# A helical minibinder at a phosphatase's histidine pocket

A histidine flanked by arginines marked this site on the target, a phosphohistidine phosphatase from unclassified Bacteroidota. An 88-residue minibinder lay across it, making contact through its second helix. All structures and binding outcomes here were computed, and none was measured.

Target sequence: MKTLILVRHAKSSWDNPLISDHDRPLLEIGKKRTRLVIAKLQEMKVQPDLIISSSAVRAIETARYLAKGVNYPVEMIKTSSVYYTASARELLNEFLDMPDRFNTIMLVGHNPTMTNLTNKFLSNPIDNLPTTGIVQICFKTDKWDQIHLSKIESQAVITPKNLNGNH

Starting binder sequence: MTEAEKIVEKFFNSVARALAKGEKILDALYKKEQAIIKKYGGDEGNDDYNKAIKKVGNQIEDAEWDLEIALDNAFEQFPFDLIQLAKQ

Each trial was made on the parent, the best design up to that point, and compared with it. Edits were carried forward only when the variant improved on the parent.

## The charged stripe and its neighbours

In trial 1, D66N+D72L was predicted to underperform the parent by a wide margin. Binder Asp66 and Asp72 had formed salt bridges with target Lys161 and Lys11, respectively. Asparagine and leucine removed both charges, a plausible cause, although the variant had no reliable pose in which to check this.

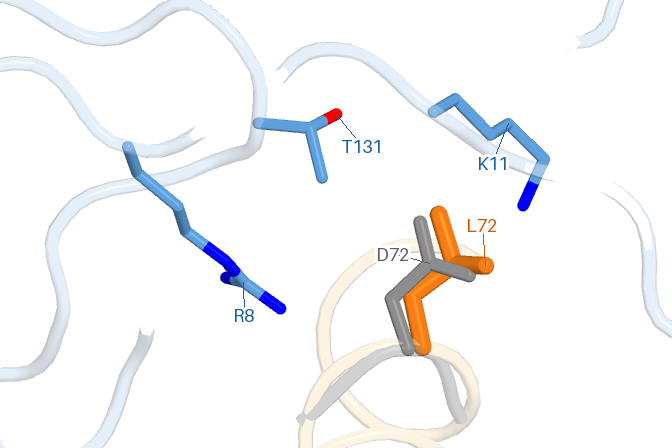
D72L near target Arg8, Lys11 and Thr131, overlaid on the parent's pose, with the old side chain gray, the new one orange and the target blue. The close-ups each come from a single predicted structure, whose polar contacts are dashed; the text goes by what most predictions agree on, which may be fewer bonds.

In trial 2, with E61R+F80I, predicted recognition of the target was far poorer than in the parent. Binder Glu61 had hydrogen-bonded to target Asn166, and binder Phe80 had rested on target Ser87 and Pro112. One edit reversed a charge and the other swapped a flat ring for a smaller, branched side chain. The binder could not be placed confidently, and either edit could have been responsible.

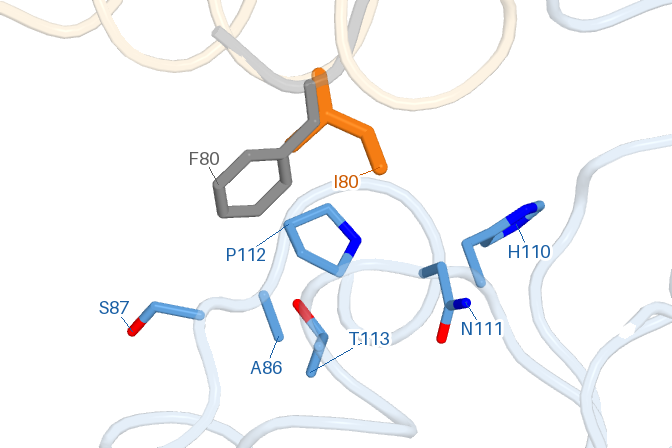
F80I near target Ser87, Pro112 and Thr113, overlaid on the parent's pose.

Trial 3, E68I+Q77I, sent predicted affinity sharply down. Binder Glu68 had bridged target Lys11 and Arg33, while binder Gln77 had touched target Pro112. Isoleucine could in principle suit a proline surface, but it offered nothing to two positive charges. No dependable pose emerged.

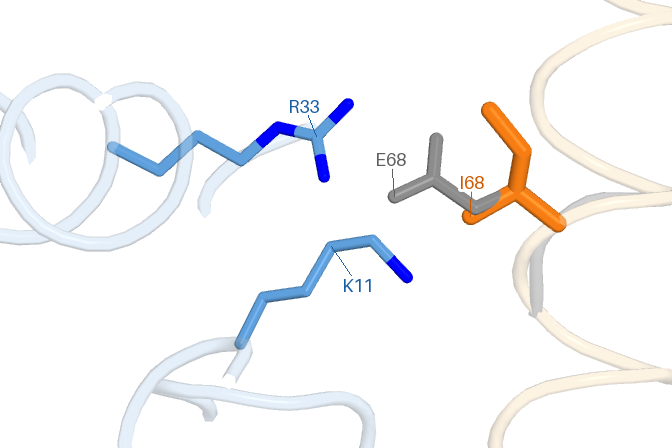
E68I near target Lys11 and Arg33, overlaid on the parent's pose.

In trial 4, the computed outcome for E68K+Q77R was a large loss against the parent. The same two binder positions now carried positive charges, and the pose was again uncertain. Lysine at 68 would have faced target Lys11 and Arg33, so repulsion was likely. Since isoleucine had also fared badly, losing the acid may have been enough, though position 77 changed both times.

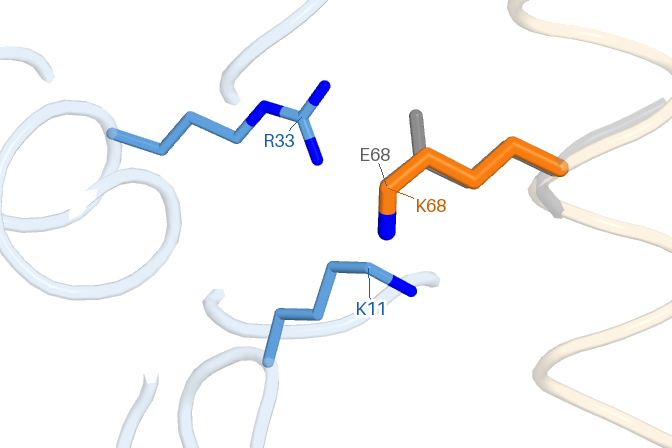
E68K near target Lys11 and Arg33, overlaid on the parent's pose.

With E76I+F80W, in trial 5, the modelled binder appeared to bind far less tightly. Binder Glu76 had reached into the pocket, pairing with target Arg8 and hydrogen-bonding to His9 and His110. Isoleucine could do neither, and tryptophan demanded more room than Phe80 beside target Pro112. Without a credible pose, these possible costs could not be separated.

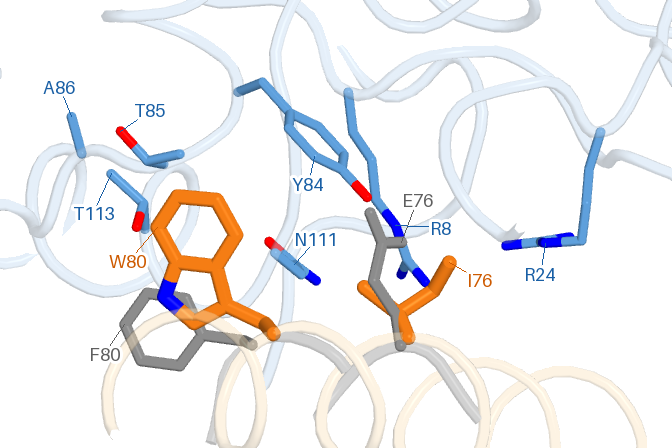
E76I+F80W near target Arg8, Arg24, Tyr84 and Asn111, overlaid on the parent's pose.

## The rim at target Trp14 and Pro112

For F75Y+P79K, in trial 6, the model expected binding to fall. Binder Tyr75 kept phenylalanine's contact with target Trp14 and added a hydrogen bond to Asp21. Binder Lys79 formed a salt bridge with that same aspartate, which proline had only leaned on, but came close to positively charged target Arg58. Meanwhile, binder Glu76 lost its bonds to target Arg8, His9 and His110. The new bonds at the rim apparently did not repay the losses in the pocket.

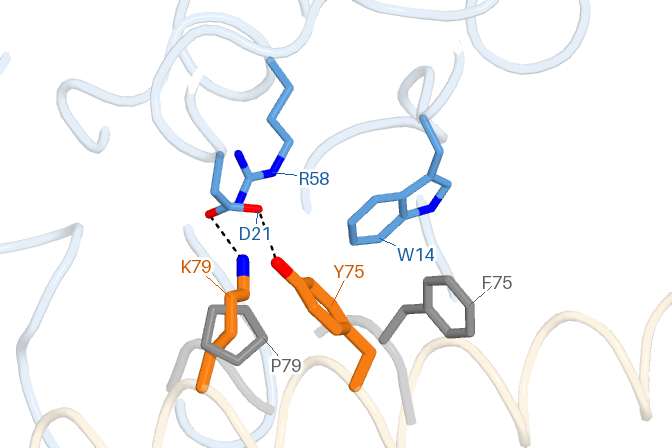
F75Y+P79K with target Trp14, Asp21 and Arg58.

In trial 7, Q77F+F80L was predicted to perform far below the parent. Both binder positions had lain against target Pro112, and the edits effectively moved the aromatic ring one helical turn. The variant found no convincing pose, suggesting that hydrophobic character alone did not satisfy this patch.

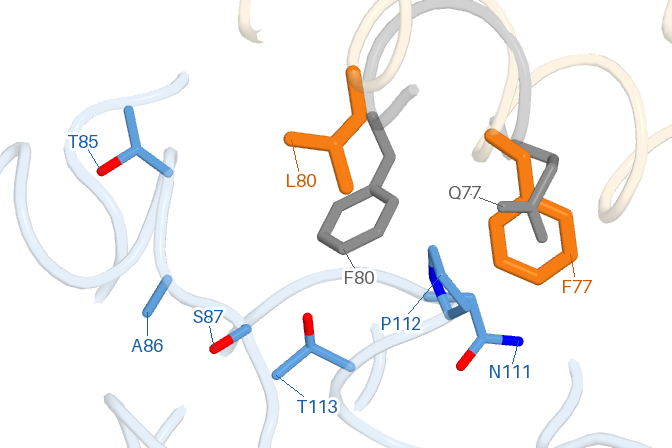
Q77F+F80L near target Ser87, Asn111 and Pro112, overlaid on the parent's pose.

In trial 8, the Q77W+F80M variant's predicted recognition was also far poorer. Binder position 77 gained a still larger ring, while flexible methionine replaced Phe80. Crowding near target Pro112 or loss of the phenylalanine's flat face might explain this, but the pose was too uncertain to tell.

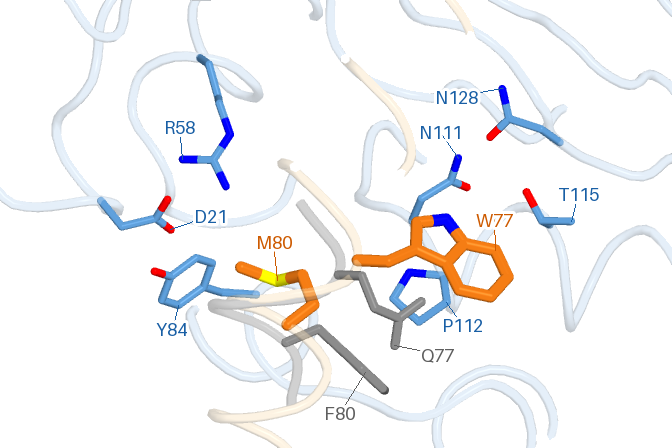
Q77W+F80M with target Tyr84, Asn111, Pro112 and Asn128.

## Charge pairs along the helix

Predicted affinity dropped steeply with E76R+K87D in trial 9. Binder Lys87, near the helix end, had paired with target Glu90 and hydrogen-bonded to the backbone of Thr85. The edits would have set aspartate near target Glu90 and arginine near target Arg8, turning attractions into probable repulsions. No reliable pose remained.

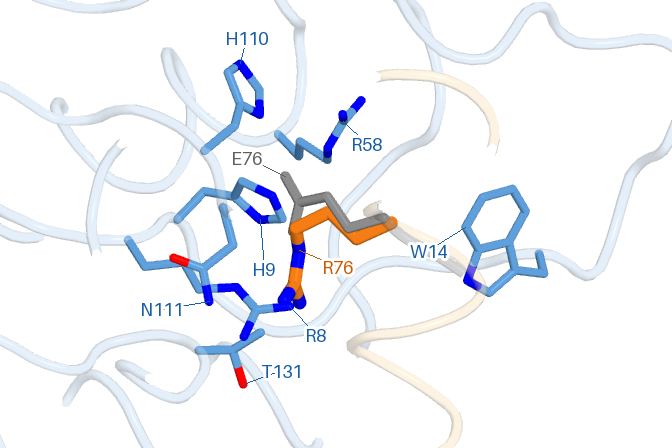
E76R near target Arg8, His9, Arg58 and His110, overlaid on the parent's pose.

In trial 10, E61A+D72N came out as a large computed loss. Alanine could not keep binder Glu61's hydrogen bond to target Asn166. Asparagine preserved the shape of binder Asp72 but lacked the charge that had attracted target Lys11. Even these modest substitutions left the binder's placement uncertain.

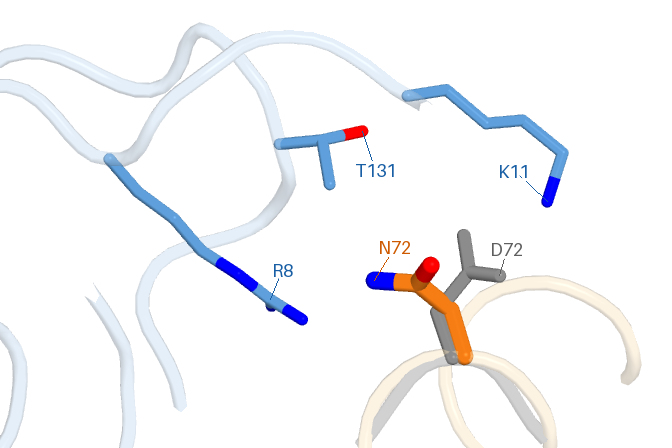
D72N near target Arg8, Lys11 and Thr131, overlaid on the parent's pose.

With D66W+E76H, in trial 11, the binder was predicted to hold the target far less tightly. Rings replaced the binder acids that had paired with target Lys161 and Arg8. Histidine can hydrogen-bond, but it lacks the negative charge that suits an arginine-lined pocket. This variant had no trustworthy pose either.

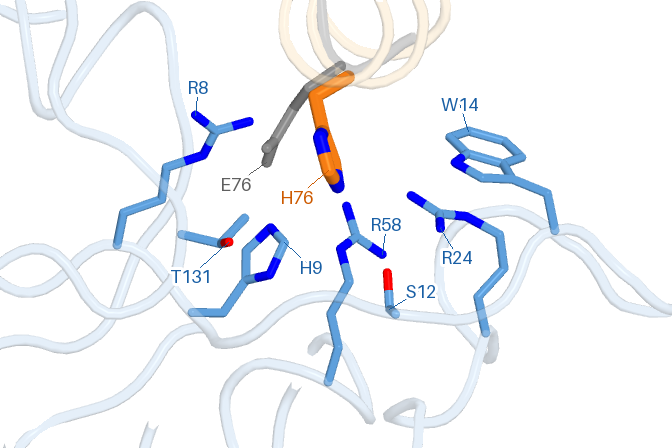
E76H near target Arg8, His9, Arg24 and Arg58, overlaid on the parent's pose.

For E76Y+K87I, in trial 12, the model expected a steep fall in binding. Tyrosine was a bulky, neutral substitute for binder Glu76, and isoleucine gave up binder Lys87's polar links to target Thr85 and Glu90. The pose was unresolved, so blaming the lost charges remained an inference.

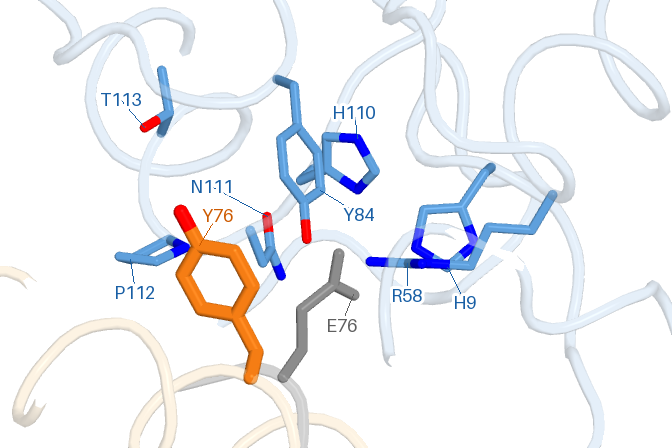
E76Y+K87I, shown at position 76 with target His9, Arg58, His110 and Asn111.

In trial 13, E68I+K87F was predicted to underperform the parent badly. Hydrophobic side chains replaced the binder's partners for target Lys11, Arg33 and Glu90, and no firm pose emerged. Such residues probably suited these charged surfaces poorly. The starting design was still the parent.

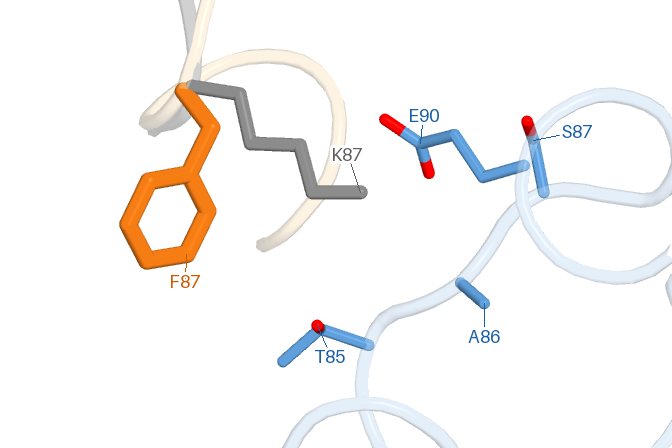
K87F near target Thr85, Ser87 and Glu90, overlaid on the parent's pose.

## The middle of the helix

In trial 14, with I69E+F75H, predicted recognition was greatly improved over the parent. Binder Ile69 had only grazed target Asn128. Glutamate there formed a salt bridge with target Arg8, lay against Pro130 and hydrogen-bonded to the side chain and backbone of Thr131. Binder His75 kept the ring contact with target Trp14.

Elsewhere, binder Glu61 lost its hydrogen bond to target Asn166, Glu68 its salt bridge to target Lys11, and Asn73 its packing against target Asn128. The new acid was the likelier source of the gain, but neither edit was tested alone. Both entered the new parent.

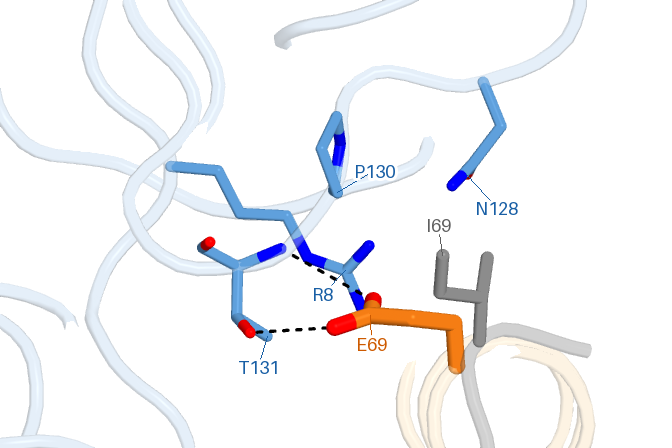
I69E with target Arg8, Asn128, Pro130 and Thr131.

Trial 15, L71M+D72N, brought predicted affinity down. Neither leucine nor methionine at binder position 71 contacted the target consistently. Binder Asn72 gave up the salt bridge to target Lys11 and merely brushed Arg8, Lys11 and Thr131. Together with trials 1 and 10, this pointed to a need for negative charge at 72, though methionine could have acted indirectly.

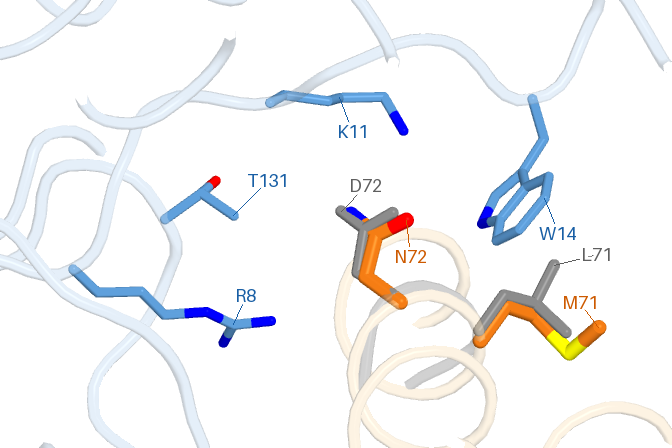
L71M+D72N with target Arg8, Lys11, Trp14 and Thr131.

In trial 16, the computed outcome for W65F+N73S was a large loss. Binder Trp65 had covered target Arg33, Pro160, Lys161 and Asn164. The smaller phenylalanine kept Arg33 and Lys161 and reached Pro130, but left Pro160 and Asn164. Binder Ser73 retained asparagine's hydrogen bonds to target Arg8 and Asn128 and added one to Asn111. Reduced coverage at 65 therefore seemed the likelier cause.

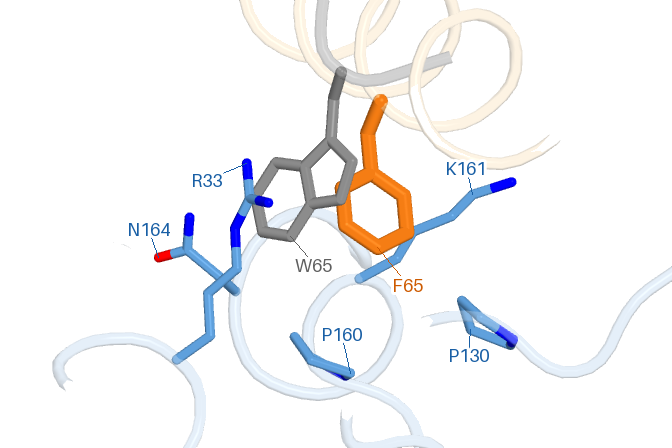
W65F with target Arg33, Pro130, Pro160, Lys161 and Asn164.

## The arginine pocket and the helix end

With L19N+E76D, in trial 17, the modelled binder appeared to bind more tightly. Binder position 19, in the first helix, had no lasting target contact before or after. In the parent, binder Glu76 had engaged target Arg8, His9 and Asn111. The shorter aspartate left His9 and Asn111 and formed salt bridges with Arg8, Arg24 and Arg58, despite approaching negatively charged target Asp21. Binder Glu61 also regained its hydrogen bond to target Asn166.

Aspartate was the only replacement at 76 that kept the charge, and its fit among the arginines plausibly explained the gain, although L19N could not be ruled out. Both edits were carried forward.

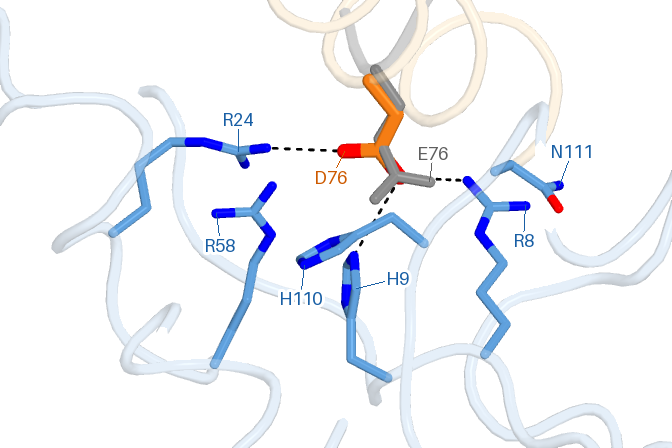
E76D with target Arg8, His9, Arg24, Arg58, His110 and Asn111.

For P79Y+K87Y, in trial 18, the model expected binding to fall. Binder Tyr79 kept proline's contact with target Asp21 and also reached Trp14. Binder Tyr87 still touched target Thr85 but lost lysine's backbone hydrogen bond and its salt bridge with Glu90. Binder Leu71 also lost a contact with target Trp14, and binder Asp76 moved away from target Arg58 and Asp21. The added aromatic surface apparently did not make up for the lost polar bonds.

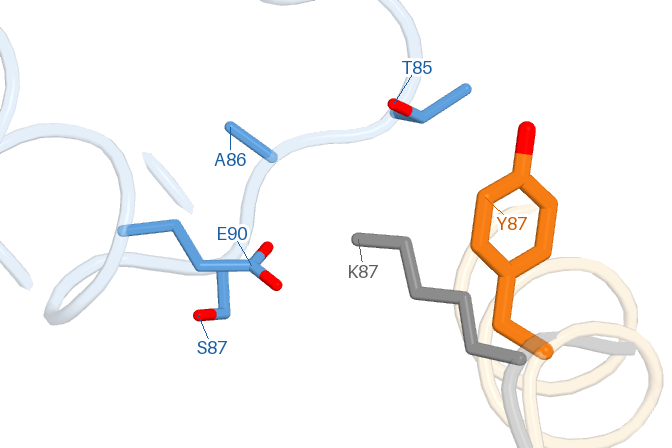
K87Y with target Thr85, Ala86, Ser87 and Glu90.

## What this target wants

The best design came from trial 17 and carried L19N+I69E+F75H+E76D. It had a confidently modelled interface and was predicted to bind far better than the start.

Final binder sequence: MTEAEKIVEKFFNSVARANAKGEKILDALYKKEQAIIKKYGGDEGNDDYNKAIKKVGNQIEDAEWDLEEALDNAHDQFPFDLIQLAKQ

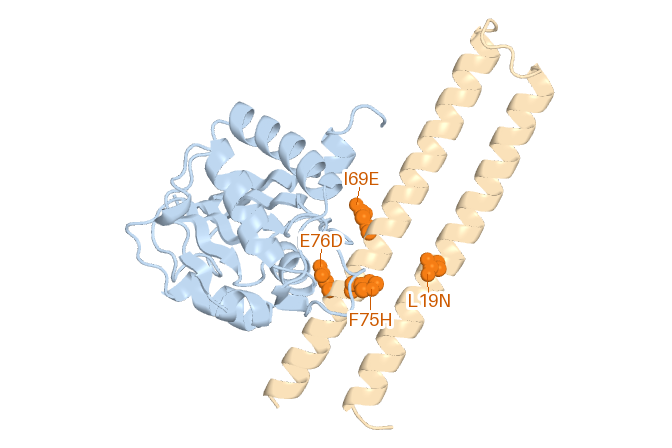
The final complex, with the target pale blue, the binder pale orange and the side chains that differ from the start as orange spheres.

The predictions favored an acidic stripe along the binder's second helix: Asp76 among target Arg8, Arg24 and Arg58, Asp72 at target Lys11, Glu68 at target Arg33, and Asp66 at target Lys161. Binder Glu69 belonged to the largest gain, though in the final model it only rested against target Pro130, so its salt bridge was less certain.

Around that stripe, they favored the binder's broad Trp65 ring over target Pro160 and Lys161, a ring at 75 against target Trp14, and Gln77 and Phe80 on target Pro112. Toward the ends, binder Glu61 suited target Asn166, and binder Lys87 suited target Thr85 and Glu90.

The predictions argued against neutralizing or reversing those charges, shrinking Trp65, or replacing Pro79 with longer side chains that accompanied lost bonds in the pocket. Because every trial paired two edits, these preferences were firmest where several variants agreed, above all for an acid at binder positions 72 and 76.